# Designing a minibinder against a fucose isomerase

The target is fucose isomerase from Eggerthella lenta, or possibly one domain of it. The binding site is an exposed strand edge, flanked by loops and helices and rich in acidic residues.

Target sequence: MLLGIPGILSGDLLKVLSDMGHGDEVAIVDANFPAERRARRLVRDMGSSSVDMLAAVLGVMPLDHLGGAPARLMAVAEGDDCPEPTVWGLYSRCLDAAGCREEQFEMLDRDAFYEAAEGAYAVVQTGETALYGNIILRKGVVRR

Starting minibinder, 77 residues: SDDDARYLADLYRRLDDFLRELRREYRNLRYEAYIRGDIIILYVYYAPGRYYKFRLPRRFRRALERLFRRHGIRLRR

A model of the two together, with the target as the first chain:
Amino acid sequence: MLLGIPGILSGDLLKVLSDMGHGDEVAIVDANFPAERRARRLVRDMGSSSVDMLAAVLGVMPLDHLGGAPARLMAVAEGDDCPEPTVWGLYSRCLDAAGCREEQFEMLDRDAFYEAAEGAYAVVQTGETALYGNIILRKGVVRR
Amino acid sequence: SDDDARYLADLYRRLDDFLRELRREYRNLRYEAYIRGDIIILYVYYAPGRYYKFRLPRRFRRALERLFRRHGIRLRR
Repeated sequence: MLLGIPGILSGDLLKVLSDMGHGDEVAIVDANFPAERRARRLVRDMGSSSVDMLAAVLGVMPLDHLGGAPARLMAVAEGDDCPEPTVWGLYSRCLDAAGCREEQFEMLDRDAFYEAAEGAYAVVQTGETALYGNIILRKGVVRR
Repeated sequence: SDDDARYLADLYRRLDDFLRELRREYRNLRYEAYIRGDIIILYVYYAPGRYYKFRLPRRFRRALERLFRRHGIRLRR
């Protein structure tokens, strides 16, 4: 553990986030995501929620607003009788606190989301059990 | 306030630019816009199952409605 760094951010995850360039993406995914098969680089923290992981990552990683949204979510499937997932409201508050108030989310269908996660620099798998509890973040420029 | 005016000008410009760019890339854009409490939610559907969701401050409704009219977006209650 380090002073000023949330304890949830392991050394492995800090290395990943530090090594990411401007425009690179990291996916924070739920417990059921096929991360071993799809991830280029995988960090697991099955004891953490996706919201807590998101908040911690946003404490050290700036977001890129280019292209209308710094974050991407998996759209609720057609025919799924699920109202907007409540976990997305929690993600929205995390992004708001990080200075991303209006341009928060691009929604991708399931196949597009999986393709985006496979193209991400890394996947962070959490113990999240909420349906649609996945989010992809695009790294911005670190500013002083 | 001066901060609000600067914020609105920046928001308006960024959203206008984004919508113009998106229209240049995709031919079949669809929009939904609703007032929900203190915000206006704007959905921009650019492909099946793919869309952007914006959370816009309701206090700027007049300026946002002008932007919406420019882009063919109808604001609903």

All structures and outcomes here are predictions, with no affinity measurements behind them. Each step mutates the parent, meaning the best design so far.

## The third strand and its approach loop

Step 1. What does G49N do in the binder loop leading into strand 3?

Result: The variant is superior by the score and becomes the parent. Asn49 keeps glycine's backbone hydrogen bond with target Asp109. Its side chain adds a hydrogen bond to the backbone of target Val76 and rests against Glu78, probably anchoring the loop.

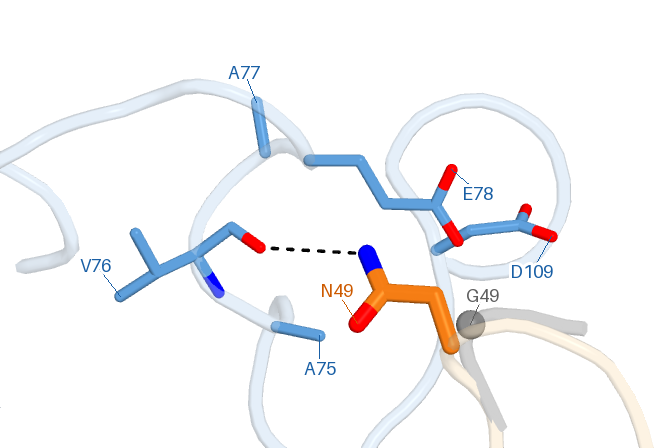
G49N beside target Val76, Glu78 and Asp109, with the old side chain gray, the new one orange and target residues blue. In every panel, a dashed line is a polar contact in that particular model; only those that persist from model to model count as bonds in the text.

Step 2. How does Y51K fare in strand 3?

Result: It is far inferior by the score. Both residues pair through their backbone with target Met107 and lie against it, so the contacts do not explain the drop. A broad ring may cover methionine better than a flexible, charged chain.

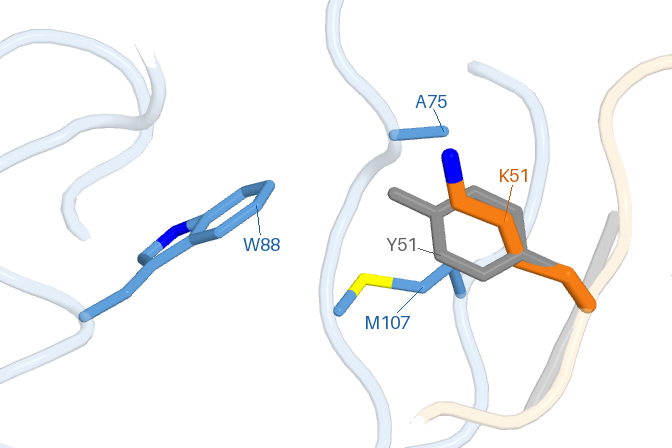
Y51K with target Ala75, Trp88 and Met107.

## The first helix and the strand beside it

Step 3. What follows from D4E/E21R/F60Y, in helix 1 and a later loop?

Result: By the score the two designs are about level, and the parent stays. Binder positions 4 and 60 make no lasting target contact before or after, while Arg21 only grazes target Gly67 and Gly68.

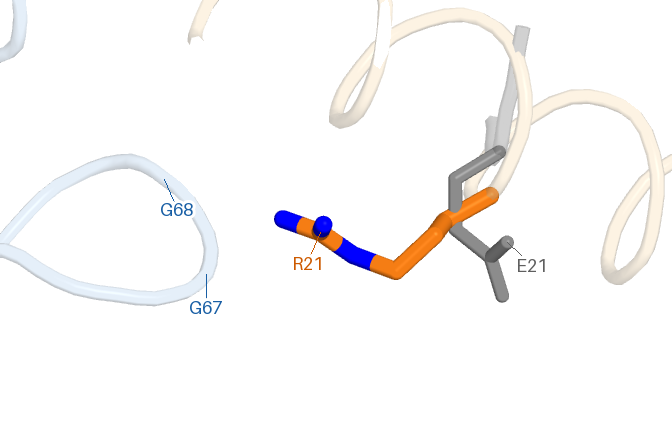
E21R near target Gly67 and Gly68.

Step 4. What is the effect of F18Y in helix 1?

Result: The score marks it as far inferior. Binder Phe18 lies across target Gly67 and Gly68, whereas tyrosine keeps only Gly68, and binder Lys53 loses contact with target Met107. Glycines expose a flat backbone surface that may suit a plain ring but leave little room for a hydroxyl.

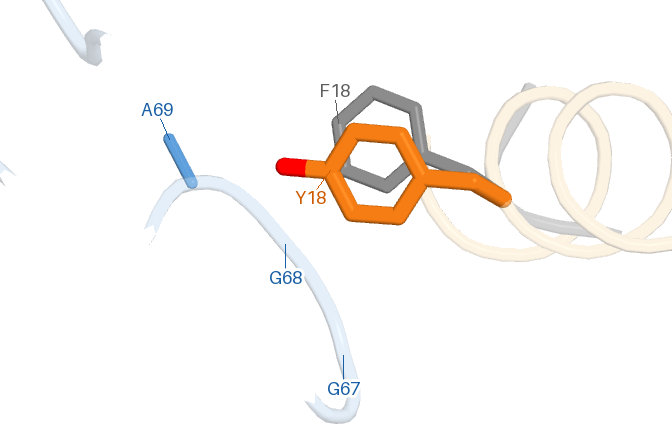
F18Y with target Gly67, Gly68 and Ala69.

Step 5. How does R14H/N49G/Y52W, spanning helix, loop and strand, compare?

Result: The combination is inferior by the score. Binder Trp52 reaches more of the target strand than tyrosine does, adding Gln104 and Phe105. However, His14 loses arginine's salt bridges to target Glu102 and Glu103, Gly49 undoes step 1, and binder Phe18 leaves the glycines. The tryptophan cannot be judged separately.

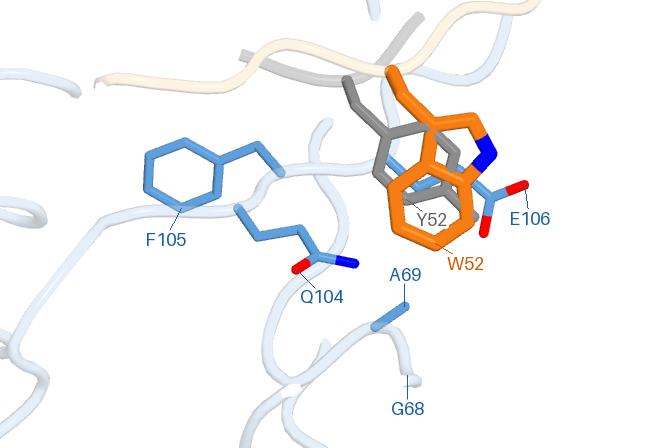
Y52W with target Gly68, Ala69, Gln104, Phe105 and Glu106.

Step 6. Where does Y7I/L11M/K53R leave the design?

Result: It ends up inferior by the score. In strand 3, Arg53 keeps lysine's contacts, including the salt bridge to target Glu84. In helix 1, both replacements lose touch with target Glu102, which Tyr7 hydrogen-bonds and Leu11 leans on in the parent. That makes the helix mutations the likelier cause.

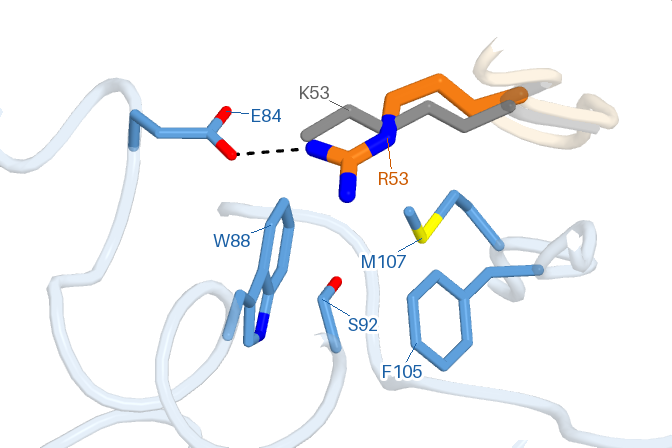
K53R with target Glu84, Phe105 and Met107.

Step 7. What happens with R55S in strand 3?

Result: By the score, serine is inferior. The backbone hydrogen bond to target Glu102 survives, so the contacts offer no clear reason. Arginine's positive charge may complement the acidic surroundings even without a persistent salt bridge.

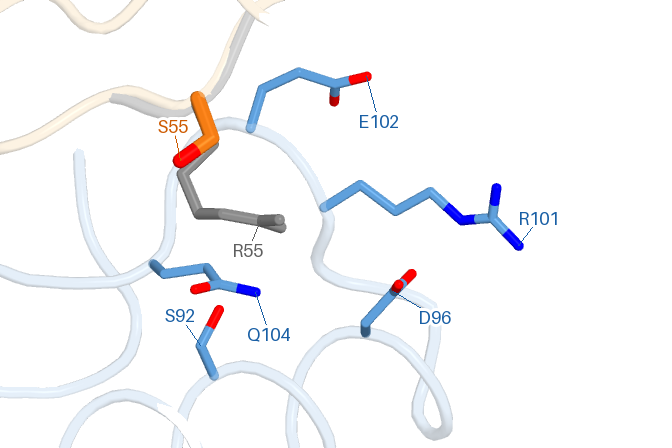
R55S with target Asp96, Arg101 and Glu102.

Step 8. What about F18K, back in helix 1?

Result: This variant is inferior by the score. Lysine only brushes target Gly68 and Gln104, and binder Arg14 loses its salt bridge to target Glu103. Together with step 4, this suggests that the glycine patch prefers a flat, nonpolar partner.

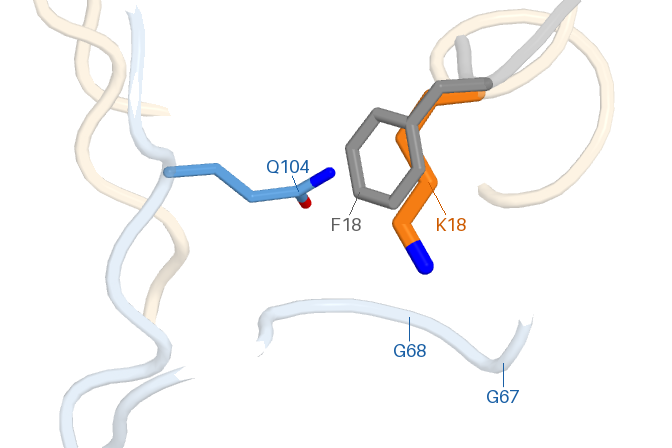
F18K with target Gly67, Gly68 and Gln104.

## Along strand 3 and its flanks

Step 9. What comes of D4E/P57E/F60Y?

Result: Superior by the score, it becomes the parent. At the end of strand 3, Pro57 only skims target Glu102, while Glu57 forms a salt bridge with target Arg101 despite Glu102's nearby negative charge. The other mutations make no stable contact and also appear in step 3, so Glu57 is the likely, though unproven, contributor.

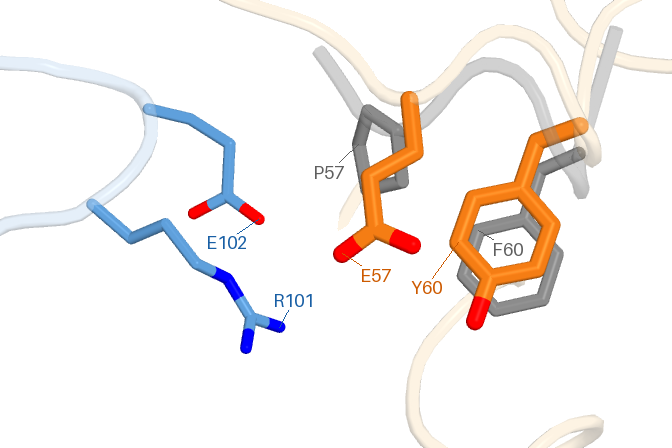
P57E and F60Y with target Arg101 and Glu102.

Step 10. How does F54P, midway along strand 3, turn out?

Result: It proves far inferior by the score, and no reliable binding pose is predicted. The parent's Phe54 rests on target Glu103. Proline removes that ring, lacks a backbone NH and fits strands poorly, so it probably distorts the strand that pairs with the target.

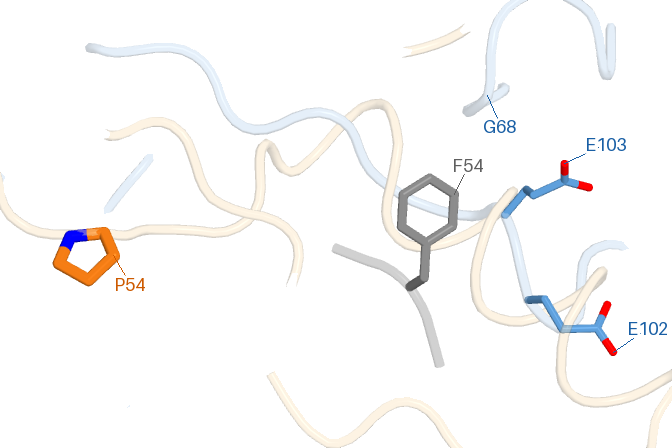
F54P laid onto the parent's pose, with target Gly68, Glu102 and Glu103.

Step 11. What does R50Q/Y51V/F54T do to the same strand?

Result: The score rates it far inferior, and its placement on the target is uncertain. The mutations remove the charge that pairs with target Asp109 and the rings that cover Met107 and Glu103. Valine and threonine generally suit strands, so lost side-chain contacts are a plausible cause.

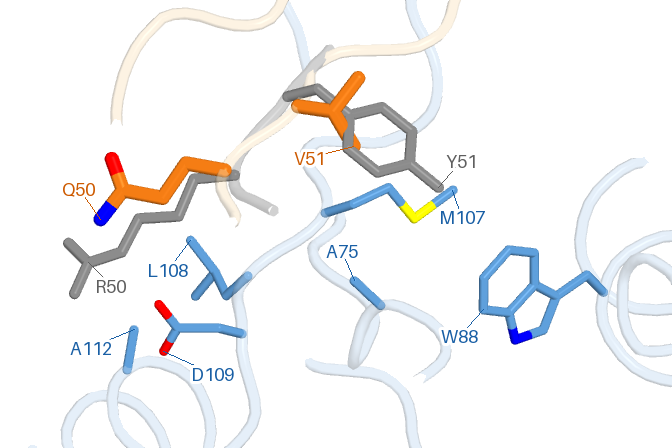
Y51V and R50Q laid onto the parent's pose, with target Met107, Leu108 and Asp109.

Step 12. What difference does E57D make at the strand's end?

Result: Aspartate is inferior by the score. It has the same charge as glutamate but loses the salt bridge to target Arg101, presumably because it is one carbon shorter. New polar contacts from binder Arg14 and Arg55 do not appear to compensate.

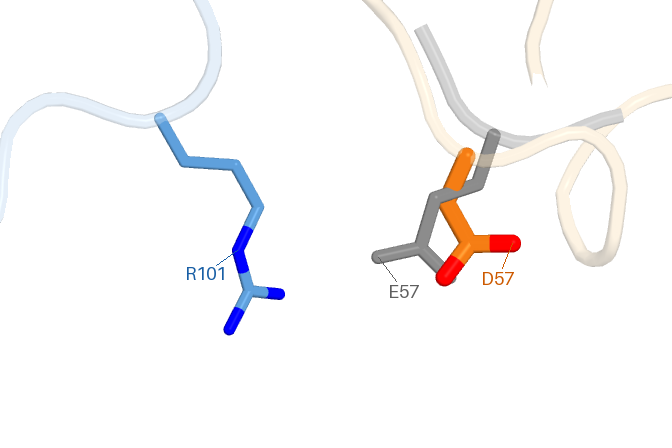
E57D with target Arg101.

Step 13. How does E21R/A47G/K53Y compare with the parent?

Result: It comes out far inferior by the score. Binder positions 21 and 47 have no lasting target contact in either design. Tyr53 keeps the backbone bond to target Phe105 and leans on that residue, but gives up lysine's Glu84 salt bridge and Met107 contact. The lost charge may matter, though Gly47 could also loosen strand 2.

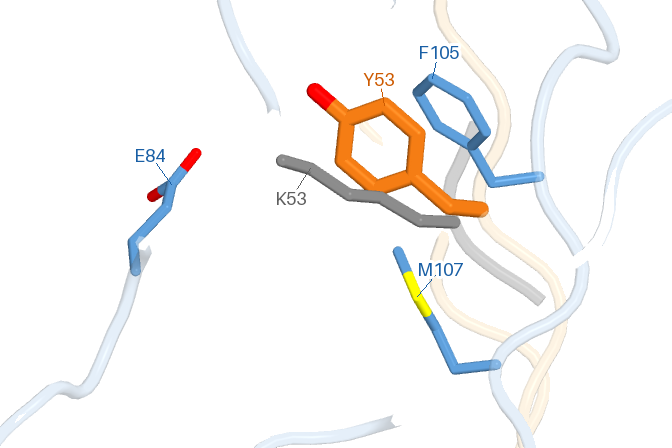
K53Y with target Glu84, Phe105 and Met107.

Step 14. And L56G, in strand 3?

Result: Glycine is inferior by the score. Binder Leu56 sits against target Glu102, and that contact disappears with its side chain, as does the one between binder Tyr52 and target Gly68. Added flexibility may also weaken the strand.

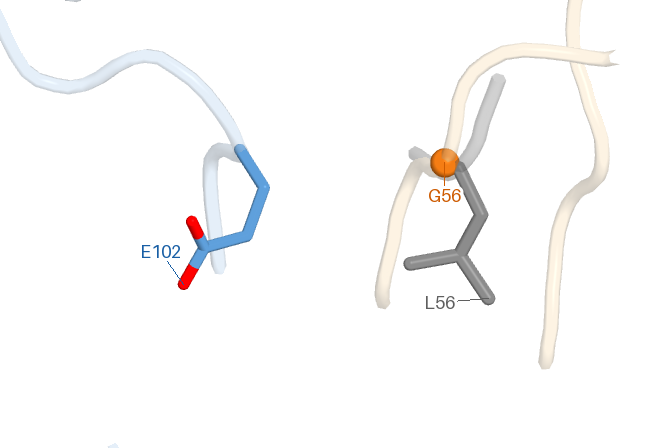
L56G with target Glu102.

Step 15. What does E21R/I39Y/F54Y do across helix 1 and strands 2 and 3?

Result: The variant is superior by the score and takes over as parent. Where Phe54 rests on target Glu103, Tyr54 lies against Gln104 and hydrogen-bonds to it. Binder Arg21 now bonds to the backbone of target Gly67, while Tyr39 makes no steady contact. Binder Glu4 and Arg55 gain salt bridges to target Arg101 and Asp96, respectively. No single mutation can be credited.

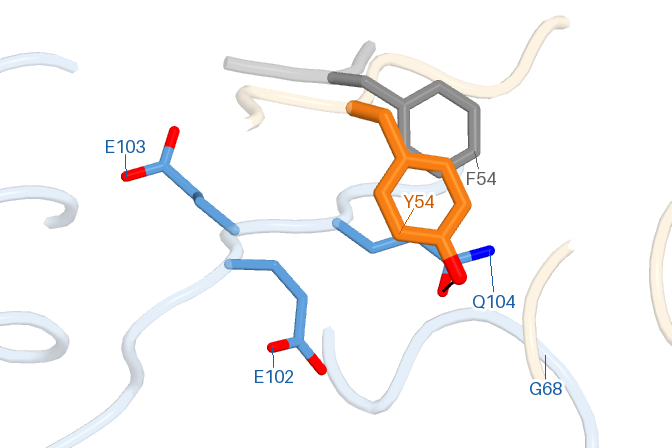
F54Y with target Gly68, Glu102, Glu103 and Gln104.

Step 16. What is the outcome of K53Y/Y54F/E57D, all in strand 3?

Result: By the score it is far inferior. The binder loses the Lys53 salt bridge to target Glu84, the Tyr54 hydrogen bond to Gln104 and the Glu57 salt bridge to Arg101. The rings at 53 and 54 still touch the target, but apparently cannot replace these polar links.

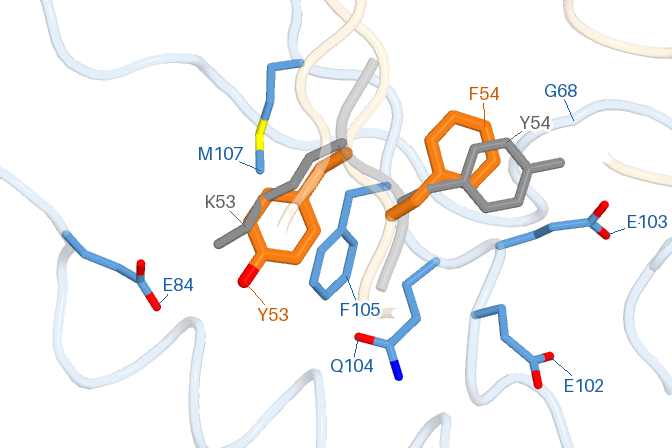
K53Y and Y54F with target Glu84, Glu103, Gln104, Phe105 and Met107.

## The whole interface

The best design comes from step 15 and carries D4E/E21R/I39Y/G49N/F54Y/P57E/F60Y. It is far superior to the start by the score, and its interface is predicted with confidence.

Final sequence: SDDEARYLADLYRRLDDFLRRLRREYRNLRYEAYIRGDYIILYVYYAPNRYYKYRLERRYRRALERLFRRHGIRLRR

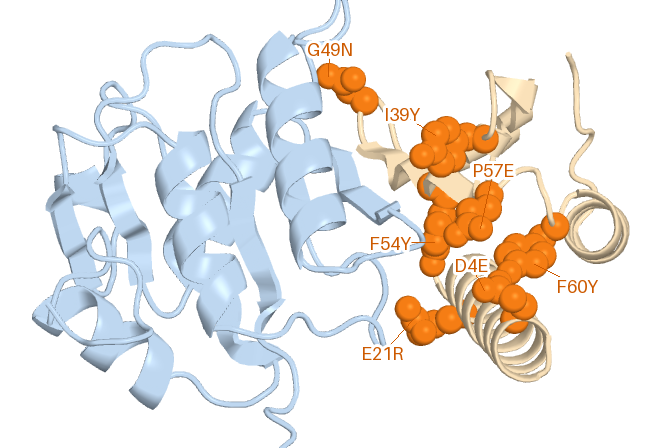
The final complex, with the target pale blue, the binder pale orange and side chains that differ from the start as orange spheres.

The predictions favor a binder strand that pairs with the target's edge through the backbones of positions 51, 53 and 55. Along it, they favor a ring at 51 over target Met107, a positive charge at 53 for Glu84, arginine at 55 near Asp96 and Glu103, leucine over glycine at 56, and glutamate at 57 to reach Arg101. Tyrosines at 52 and 54 fit target Glu106 and Gln104, though neither is tested alone.

On the flanks, the models prefer Asn49 against the target's Val76 loop and Phe18 on its glycine patch, with binder Tyr7, Leu11 and Arg14 gathered around target Glu102. They disfavor proline at 54, a hydroxyl or charge at 18, lysine in place of the ring at 51, and shortening or neutralizing the side chains that reach the target's charges.